An antibody Fv against an HPF/RaiA family protein

Arginine is the signature residue of this site. It recurs along the strands and loops of the target, an HPF/RaiA family ribosome-associated protein from Xanthomonadales, offering both a positive charge and a long stem to lean on. All structures here are computed, as is every verdict on whether a swap helps, harms or preserves binding; nothing is measured.

The target sequence is: MHVGIVGRGIALTQAINAYVQRKIAGALARHRNVLESVRMRLGDLNGPKGGRDKHCVLEVRARSLRPIVVREQHADLYAAIDRAAVRMDASLTRQRERRRSLRLRSIGVGRAD

The starting Fv is: VH: QVQLQESGPGLVAPSQSLSITCTVSGFSLTSYDVNWVRQPPGKGLEWLGMIDFFGLTAYNSALKSRLSISKDNSKSQVFLKMNSLHTDDTARYYCAREDDRGLSYWGQGTTLTVSS VL: DIVLTQSPASLSASVGETVTITCRASGNVNGFLAWYQQKQGKSPQLLVYYASHLADGVPSRFSGSGSGTQYSLKINSLQPDDFGSYYCQHTWEDPSTFGGGTKLEIK

Predicted starting complex, target first:
Amino acid sequence: MHVGIVGRGIALTQAINAYVQRKIAGALARHRNVLESVRMRLGDLNGPKGGRDKHCVLEVRARSLRPIVVREQHADLYAAIDRAAVRMDASLTRQRERRRSLRLRSIGVGRAD
Amino acid sequence: QVQLQESGPGLVAPSQSLSITCTVSGFSLTSYDVNWVRQPPGKGLEWLGMIDFFGLTAYNSALKSRLSISKDNSKSQVFLKMNSLHTDDTARYYCAREDDRGLSYWGQGTTLTVSS
Amino acid sequence: DIVLTQSPASLSASVGETVTITCRASGNVNGFLAWYQQKQGKSPQLLVYYASHLADGVPSRFSGSGSGTQYSLKINSLQPDDFGSYYCQHTWEDPSTFGGGTKLEIK
């Protein structure tokens, strides 16, 4: 699985790229069979001046689901990435379970027999 | 009710600067990205740039030396500024709200004519 | 920058026909591709997002497909209201770009 990364106001180093690829592959591993694409936007509004607000927007397209977007802000970029990954896993889990329940009710599988 | 409305000068002389204001309502600029798109008469759509919910910008590569996008979240306004206008900058200018689906809401656009 | 090449640039078709418009990207856009319809004198309207999802209110005779660098918009059973211009757009990376457009005219 490859994560597309876009940086705004931040330099995308090899270390950041490697961390994102490893972290997201691990965090979303149980969803791999339905993942179609993953993109992360990283930014730092204030740069070197202070306010040091880093943000991470993680976008996932998965089969049979609407796109899921998670936004995180933190003083530390890696913490923003970590928190976005955790929330995306939880959101994917909730949406997959909701979709499965709706599909089963719609076709009556549990009631046909 | 989501709305976007562009307002600008209409007619500007070459070499001068353009300032167009996009006034939005029905949503917060801290929750959505705003894009600028132009369309010269009889031609296709050209992406100019955007300002994200966080305040960071991206620009069309060919125009970025002349473009500046900014916003005032409290006034619900997004600003497009372009320097050193050419007659080729004559176009209809749109602002559009980007969400998780794309450019879902567009203003009606405002026409800029650059003429000597 | 990723360049989007639309084909055809213009197309004449009759009501009831099925047409397909293509969008080829110079680099992988990973399904971050949208389609817009623009009728003469009007603002563009979103038809398809993330390559294959219909925007709200868009008739099911429209469908989008594709992956990687190749994307298509298909319009089944053309109606009079479908004539106009169509544009693809990618948002995979900065800068975002539009395709050159396809003008769909009544034959």
């Amino acid at each position: 699985m490859h994560v597309g990364i876009v940086g705004r106001g931040i330099a995308l180093t090899q270390a950041i790229n490697a961390y994102v690829q490893r972290k997201i592959a691990g965090a979303l591993a149980r969803h791999r069979n339905v993942l179609e694409s993953v993109r992360m936007r990283l930014g730092d509004l204030n740069g070197p001046k202070g306010g040091r607000d880093k943000h991470c927007v993680l976008e996932v397209r998965a089969r049979s689901l609407r796109p899921i977007v998670v936004r995180e802000q933190h003083a530390d970029l890696y913490a923003a990435i970590d928190r976005a990954a955790v929330r995306m896993d939880a959101s994917l889990t909730r949406q997959r379970e909701r979709r499965r329940s709706l599909r089963l009710r719609s076709i009556g599988v549990g009631r046909a027999d | 009710q989501v709305q976007l409305q562009e307002s600008g000068p209409g007619l500007v002389a070459p070499s001068q600067s353009l300032s167009i204001t996009c006034t939005v309502s029905g949503f917060s600029l801290t929750s959505y990205d705003v894009n600028w798109v132009r369309q010269p008469p009889g031609k296709g759509l050209e992406w100019l740039g955007m300002i994200d919910f966080f305040g960071l910008t991206a620009y069309n590569s060919a125009l970025k030396s002349r473009l500046s996008i900014s916003k005032d979240n409290s006034k619900s306004q997004v600003f497009l500024k372009m320097n050193s206008l050419h007659t080729d900058d004559t176009a209809r200018y749109y602002c559009a709200r980007e969400d998780d689906r794309g450019l879902s809401y567009w203003g009606q656009g405002t026409t800029l004519t650059v003429s000597s | 920058d990723i360049v989007l090449t639309q084909s055809p640039a213009s197309l004449s078709a009759s009501v009831g026909e099925t047409v397909t418009i293509t969008c080829r990207a110079s680099g992988n856009v990973n399904g971050f591709l949208a389609w817009y319809q623009q009728k003469q004198g009007k603002s563009p309207q979103l038809l398809v997002y993330y390559a294959s999802h219909l925007a709200d209110g868009v008739p099911s005779r429209f469908s989008g497909s594709g992956s990687g660098t190749q994307y298509s918009l298909k319009i089944n059973s053309l109606q009079p209201d479908d004539f106009g211009s169509y544009y693809c757009q990618h948002t995979w990376e900065d800068p975002s770009t539009f395709g050159g457009g396809t003008k769909l005219e009544i034959k």

Numbering runs sequentially along each chain. Binder residues are marked heavy-chain or light-chain, and each trial alters the running best.

In the starting model, heavy-chain Asp52 and light-chain Asp94 form salt bridges with target Arg8, while heavy-chain Asp33 pairs with target Arg41. Light-chain Phe32 and Trp92 lie against target Arg39, and heavy-chain Phe53 against target Val57 and Arg71.

Heavy-chain Phe54, in CDR-H2, rests on target Leu45, Asp53, His55 and Gln73. Does Phe54Leu weaken or strengthen binding? It is predicted to weaken it greatly, and the variant has no reliable placement on the target. Leucine is still hydrophobic, so the loss suggests that this patch needs the breadth or flatness of a ring.

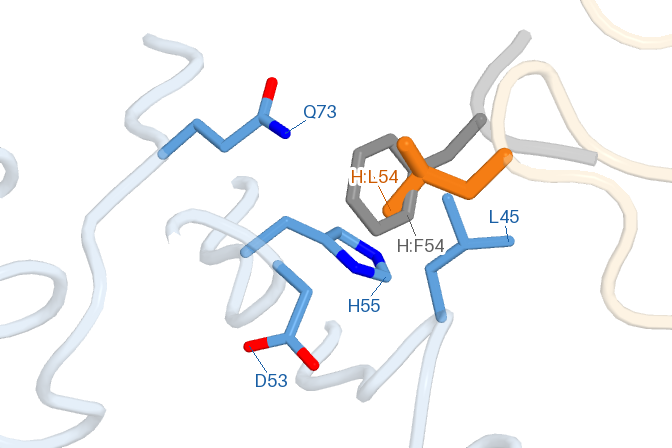
Heavy-chain Phe54Leu is shown beside target Leu45, Asp53, His55 and Gln73, with the old side chain gray, the new one orange and target residues blue. These views use one predicted model apiece and draw its polar contacts as dashes; the text goes by what most predictions agree on, which may be fewer bonds.

Heavy-chain Ala58, also in CDR-H2, just grazes target Arg8. What happens to binding in the Ala58Ser variant? It likely goes up, and this becomes the running best. Serine itself still only grazes Arg8. Elsewhere, light-chain Tyr49 gains a hydrogen bond to target Arg66, and heavy-chain Ser31 loses its backbone hydrogen bond to target Arg71. The local contacts do not explain the gain.

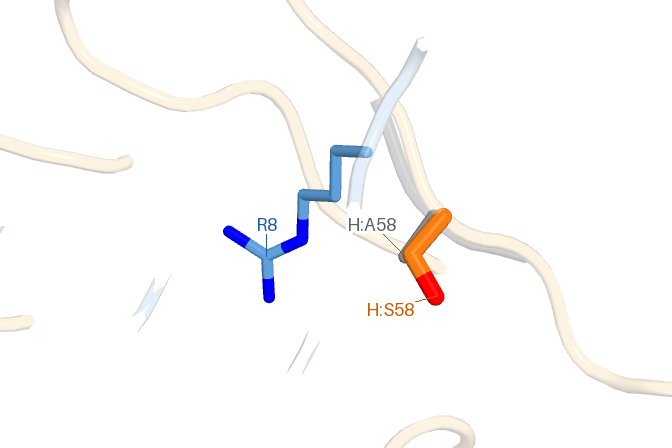
Heavy-chain Ala58Ser is shown near target Arg8.

Light-chain Gly31, in CDR-L1, brushes target Arg61. Does Gly31Leu disrupt association with the target? Yes, severely in the prediction, which finds no dependable arrangement of the complex. Glycine takes little room and allows unusual backbone angles, so leucine may crowd the interface or distort the loop.

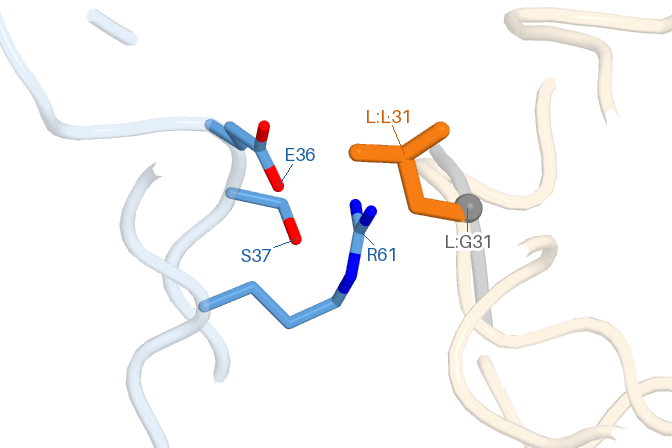
Light-chain Gly31Leu is laid onto the earlier design's pose near target Glu36, Ser37 and Arg61.

Heavy-chain Leu56, in CDR-H2, lies against target Arg8, Gly43 and Leu45. Which binds more strongly, Leu56Val or the running best? The running best does, by a wide computed margin, and the variant cannot be placed with confidence. Valine is shorter and branches right beside the backbone, and either feature could unsettle this loop.

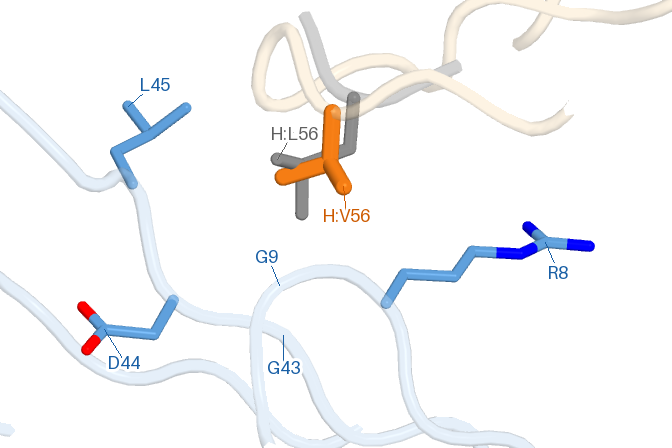
Heavy-chain Leu56Val is shown with target Arg8, Gly9, Gly43, Asp44 and Leu45.

Heavy-chain Glu98, in CDR-H3, makes only faint contact with target Arg41. How does Glu98Met affect the favourability of binding? It is predicted to fall sharply, leaving no trustworthy model of the complex. Methionine removes a negative charge near an arginine-rich surface. Charge can act without close contact, which may be the reason, though the glutamate could also support its own loop.

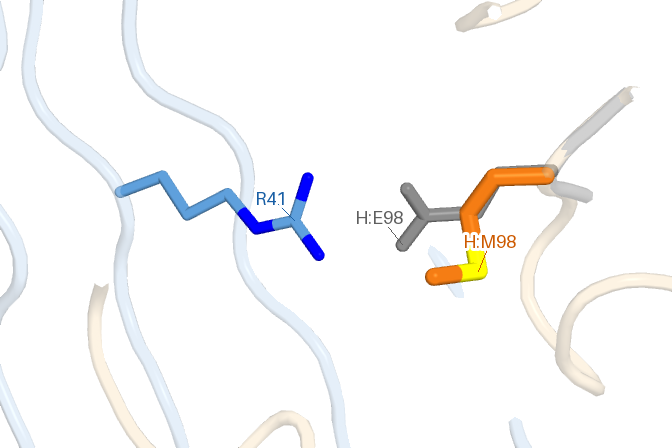
Heavy-chain Glu98Met is laid onto the earlier design's pose near target Arg41.

Light-chain Gly31 remains in glancing contact with target Arg61. Does Gly31Tyr improve recognition of the target? No, predicted recognition is far worse, and the binding arrangement is uncertain. A ring could in principle stack on arginine, but tyrosine fares as leucine did, pointing to a need for space or for glycine's backbone freedom.

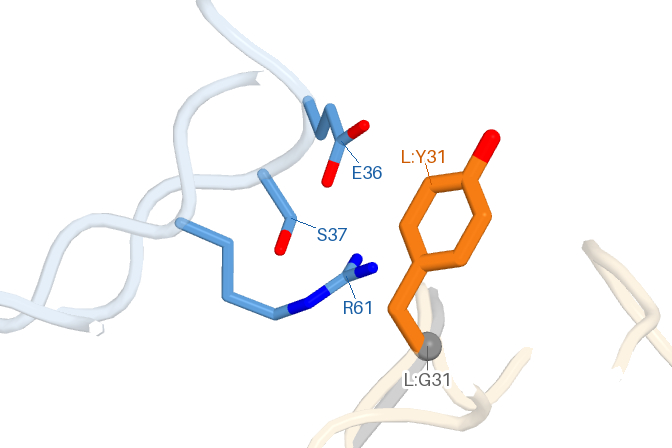
Light-chain Gly31Tyr is laid onto the earlier design's pose near target Glu36, Ser37 and Arg61.

In the running best, heavy-chain Phe54 presses on target Leu45 and His55. Does Phe54Asn weaken or strengthen binding? Modelled binding is much weaker, with no convincing placement. The amide is flat but small and polar, and probably cannot cover the surface that the ring does.

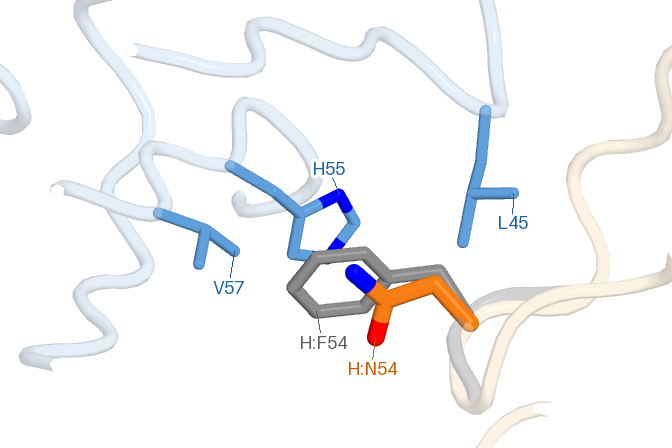
Heavy-chain Phe54Asn is laid onto the earlier design's pose near target Leu45, His55 and Val57.

Light-chain Asp56, in CDR-L2, sits at the fringe of target Arg66. What happens to binding with Asp56Asn? It likely stays put, and the swap is not carried forward. Asparagine makes no lasting target contact. This peripheral charge seems dispensable, so an acid near an arginine is not always important.

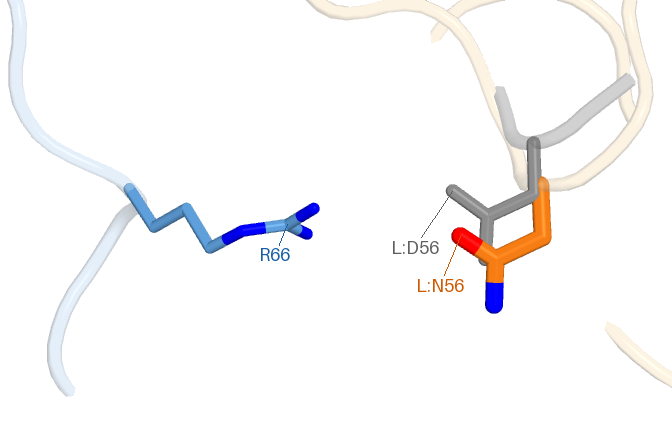
Light-chain Asp56Asn is shown near target Arg66.

Heavy-chain Leu56 still meets target Arg8, Gly43 and Leu45. Does Leu56Ser disrupt association? No, predicted association is about the same, and leucine stays. Serine retains only the Arg8 contact, while heavy-chain Ser31 recovers its backbone hydrogen bond to target Arg71. Since this smaller residue is tolerated, lost bulk alone cannot explain the valine result. Branching beside the backbone is the likelier problem.

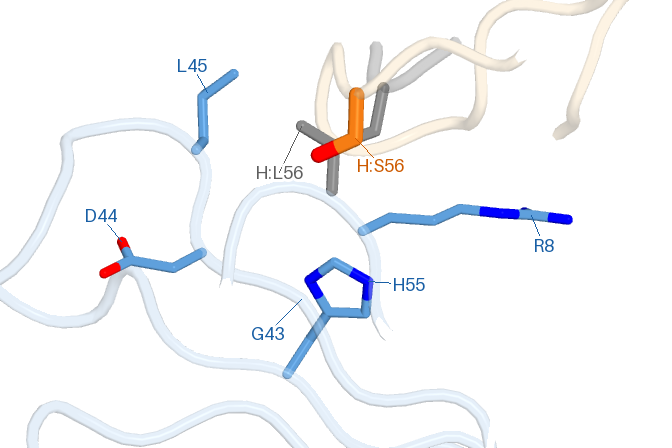
Heavy-chain Leu56Ser is shown with target Arg8, Gly43, Asp44, Leu45 and His55.

Light-chain His53, in CDR-L2, only just reaches target Leu65. Which binds more strongly, His53Trp or the running best? The variant appears stronger in the model and becomes the running best. Tryptophan spreads across target Ser64, Leu65, Arg66 and Pro67, and the backbone hydrogen bond from heavy-chain Ser31 to target Arg71 returns. The larger ring system probably helps by covering a loop that histidine left mostly open.

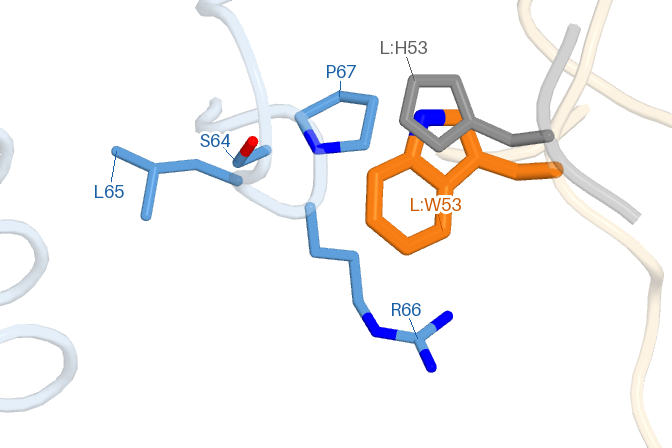
Light-chain His53Trp is shown with target Ser64, Leu65, Arg66 and Pro67.

Heavy-chain Phe54 now contacts target Leu45, Asp53, His55 and Gln73. How does Phe54Asp affect the favourability of binding? The computed favourability drops steeply, and no reliable complex emerges. A negative charge near target Asp53 may add repulsion, but what leucine, asparagine and aspartate share is the missing aromatic ring.

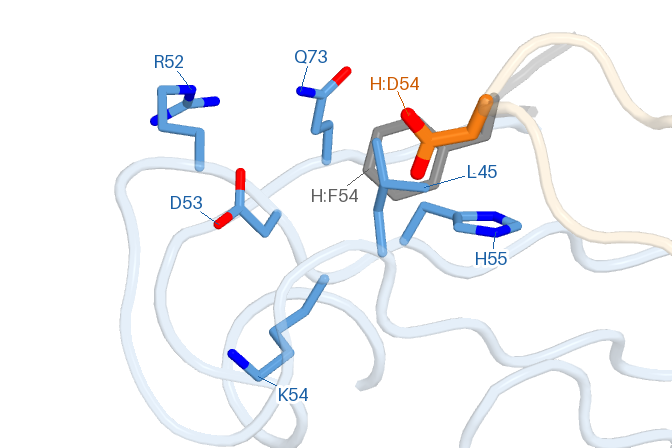
Heavy-chain Phe54Asp is laid onto the earlier design's pose near target Leu45, Arg52, Asp53, Lys54, His55 and Gln73.

Light-chain Tyr50, in CDR-L2, hydrogen-bonds to target Glu59 and leans on target Arg61 and Pro67. Does Tyr50His improve recognition? Yes, predicted recognition improves, giving a new running best. Histidine keeps the packing on Arg61 and Pro67 and trades the Glu59 bond for a backbone hydrogen bond with Arg61. The smaller ring may let the loop settle more snugly against the target.

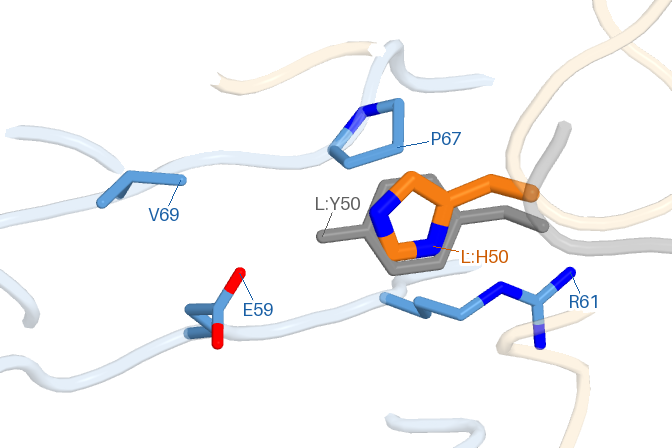
Light-chain Tyr50His is shown with target Glu59, Arg61, Pro67 and Val69.

Light-chain Ser52, in CDR-L2, has no consistent contact with the target. Does Ser52Asn weaken or strengthen binding? Neither; predicted binding is steady, and serine stays. Asparagine skims target Arg61, while heavy-chain Leu56 loses contact with target Asp44 and light-chain Asn30 loses a backbone hydrogen bond with Arg61. The position seems too peripheral for this modest swap to matter.

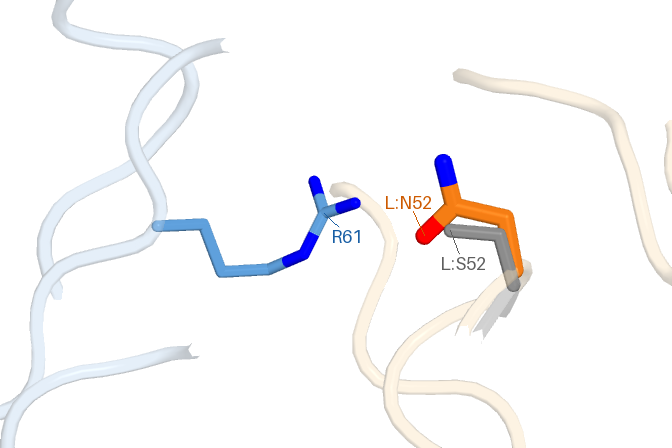
Light-chain Ser52Asn is shown near target Arg61.

Light-chain Tyr49, a framework residue, hydrogen-bonds to target Arg66. What happens to binding with Tyr49Gln? It likely goes down a long way. Glutamine holds no steady target contact. Heavy-chain Arg101 leaves target Arg66 and gains a salt bridge with target Glu59, but comes close to the like charges of target Arg39 and Arg41. Heavy-chain Phe53 and Phe54 also lose contact with target His55 and Asp53, respectively. The tyrosine may therefore both grip the target and help position CDR-H3.

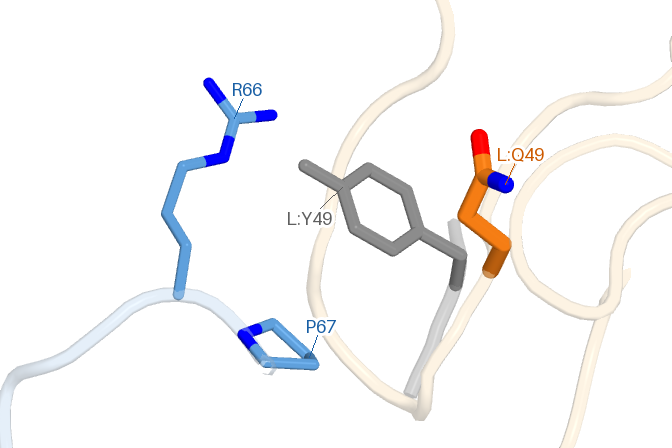
Light-chain Tyr49Gln is shown near target Arg66 and Pro67.

Light-chain Asn30, in CDR-L1, makes backbone hydrogen bonds with target Ser37 and Arg61. Does Asn30Thr disrupt association? Yes, the prediction is far worse. Yet threonine keeps both bonds, light-chain Tyr49 gains packing on target Pro67, and light-chain His50 gains a hydrogen bond to Arg61. These contacts do not account for the loss.

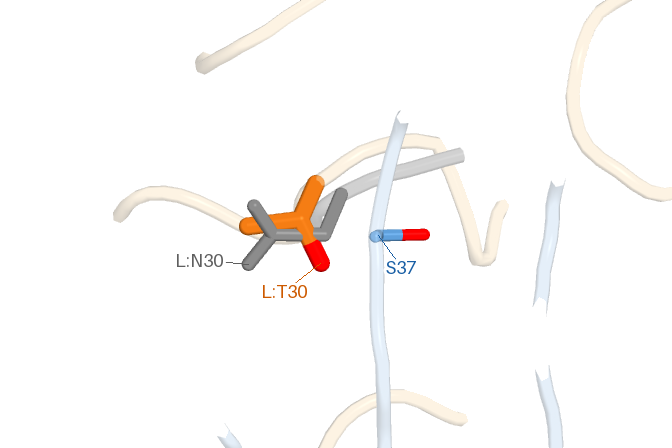
Light-chain Asn30Thr is shown near target Ser37.

The best design overall carries heavy-chain Ala58Ser + light-chain Tyr50His + light-chain His53Trp. It is predicted to bind far better than the start, and its interface is modelled with confidence.

Its sequence is: VH: QVQLQESGPGLVAPSQSLSITCTVSGFSLTSYDVNWVRQPPGKGLEWLGMIDFFGLTSYNSALKSRLSISKDNSKSQVFLKMNSLHTDDTARYYCAREDDRGLSYWGQGTTLTVSS VL: DIVLTQSPASLSASVGETVTITCRASGNVNGFLAWYQQKQGKSPQLLVYHASWLADGVPSRFSGSGSGTQYSLKINSLQPDDFGSYYCQHTWEDPSTFGGGTKLEIK

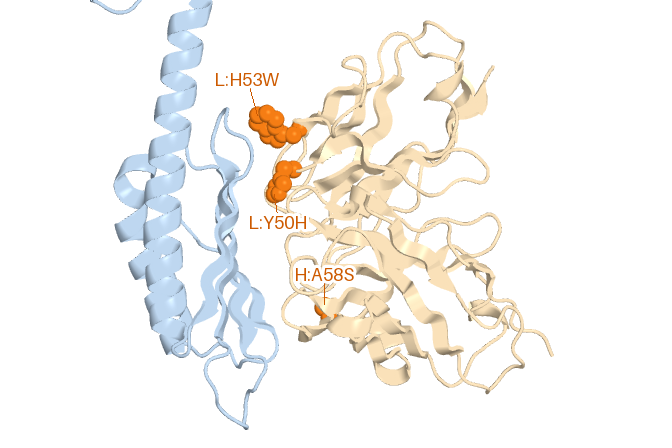
The whole final complex is shown with the target pale blue, the binder pale orange and the side chains that differ from the start as orange spheres.

The predictions favor aromatic coverage at both ends of this site. Heavy-chain Phe54 suits the patch around target Leu45 and His55. Around the target's Ser64 to Pro67 loop, the preferred set is a large tryptophan at light-chain 53, a compact histidine at light-chain 50 and a hydrogen-bonding tyrosine at light-chain 49. Serine is preferred to alanine at heavy-chain 58. The salt bridges to target Arg8 and Arg41 and the aromatic packing on target Arg39 persist in the final model, though no swap tests them directly.

The predictions also favor keeping light-chain Asn30 and Gly31 and the acidic heavy-chain Glu98. They argue against non-aromatic residues at heavy-chain 54, bulk at light-chain 31, glutamine at light-chain 49 and valine at heavy-chain 56, where leucine or serine serves. Light-chain 52 and 56, at the rim, each accept asparagine with little predicted effect.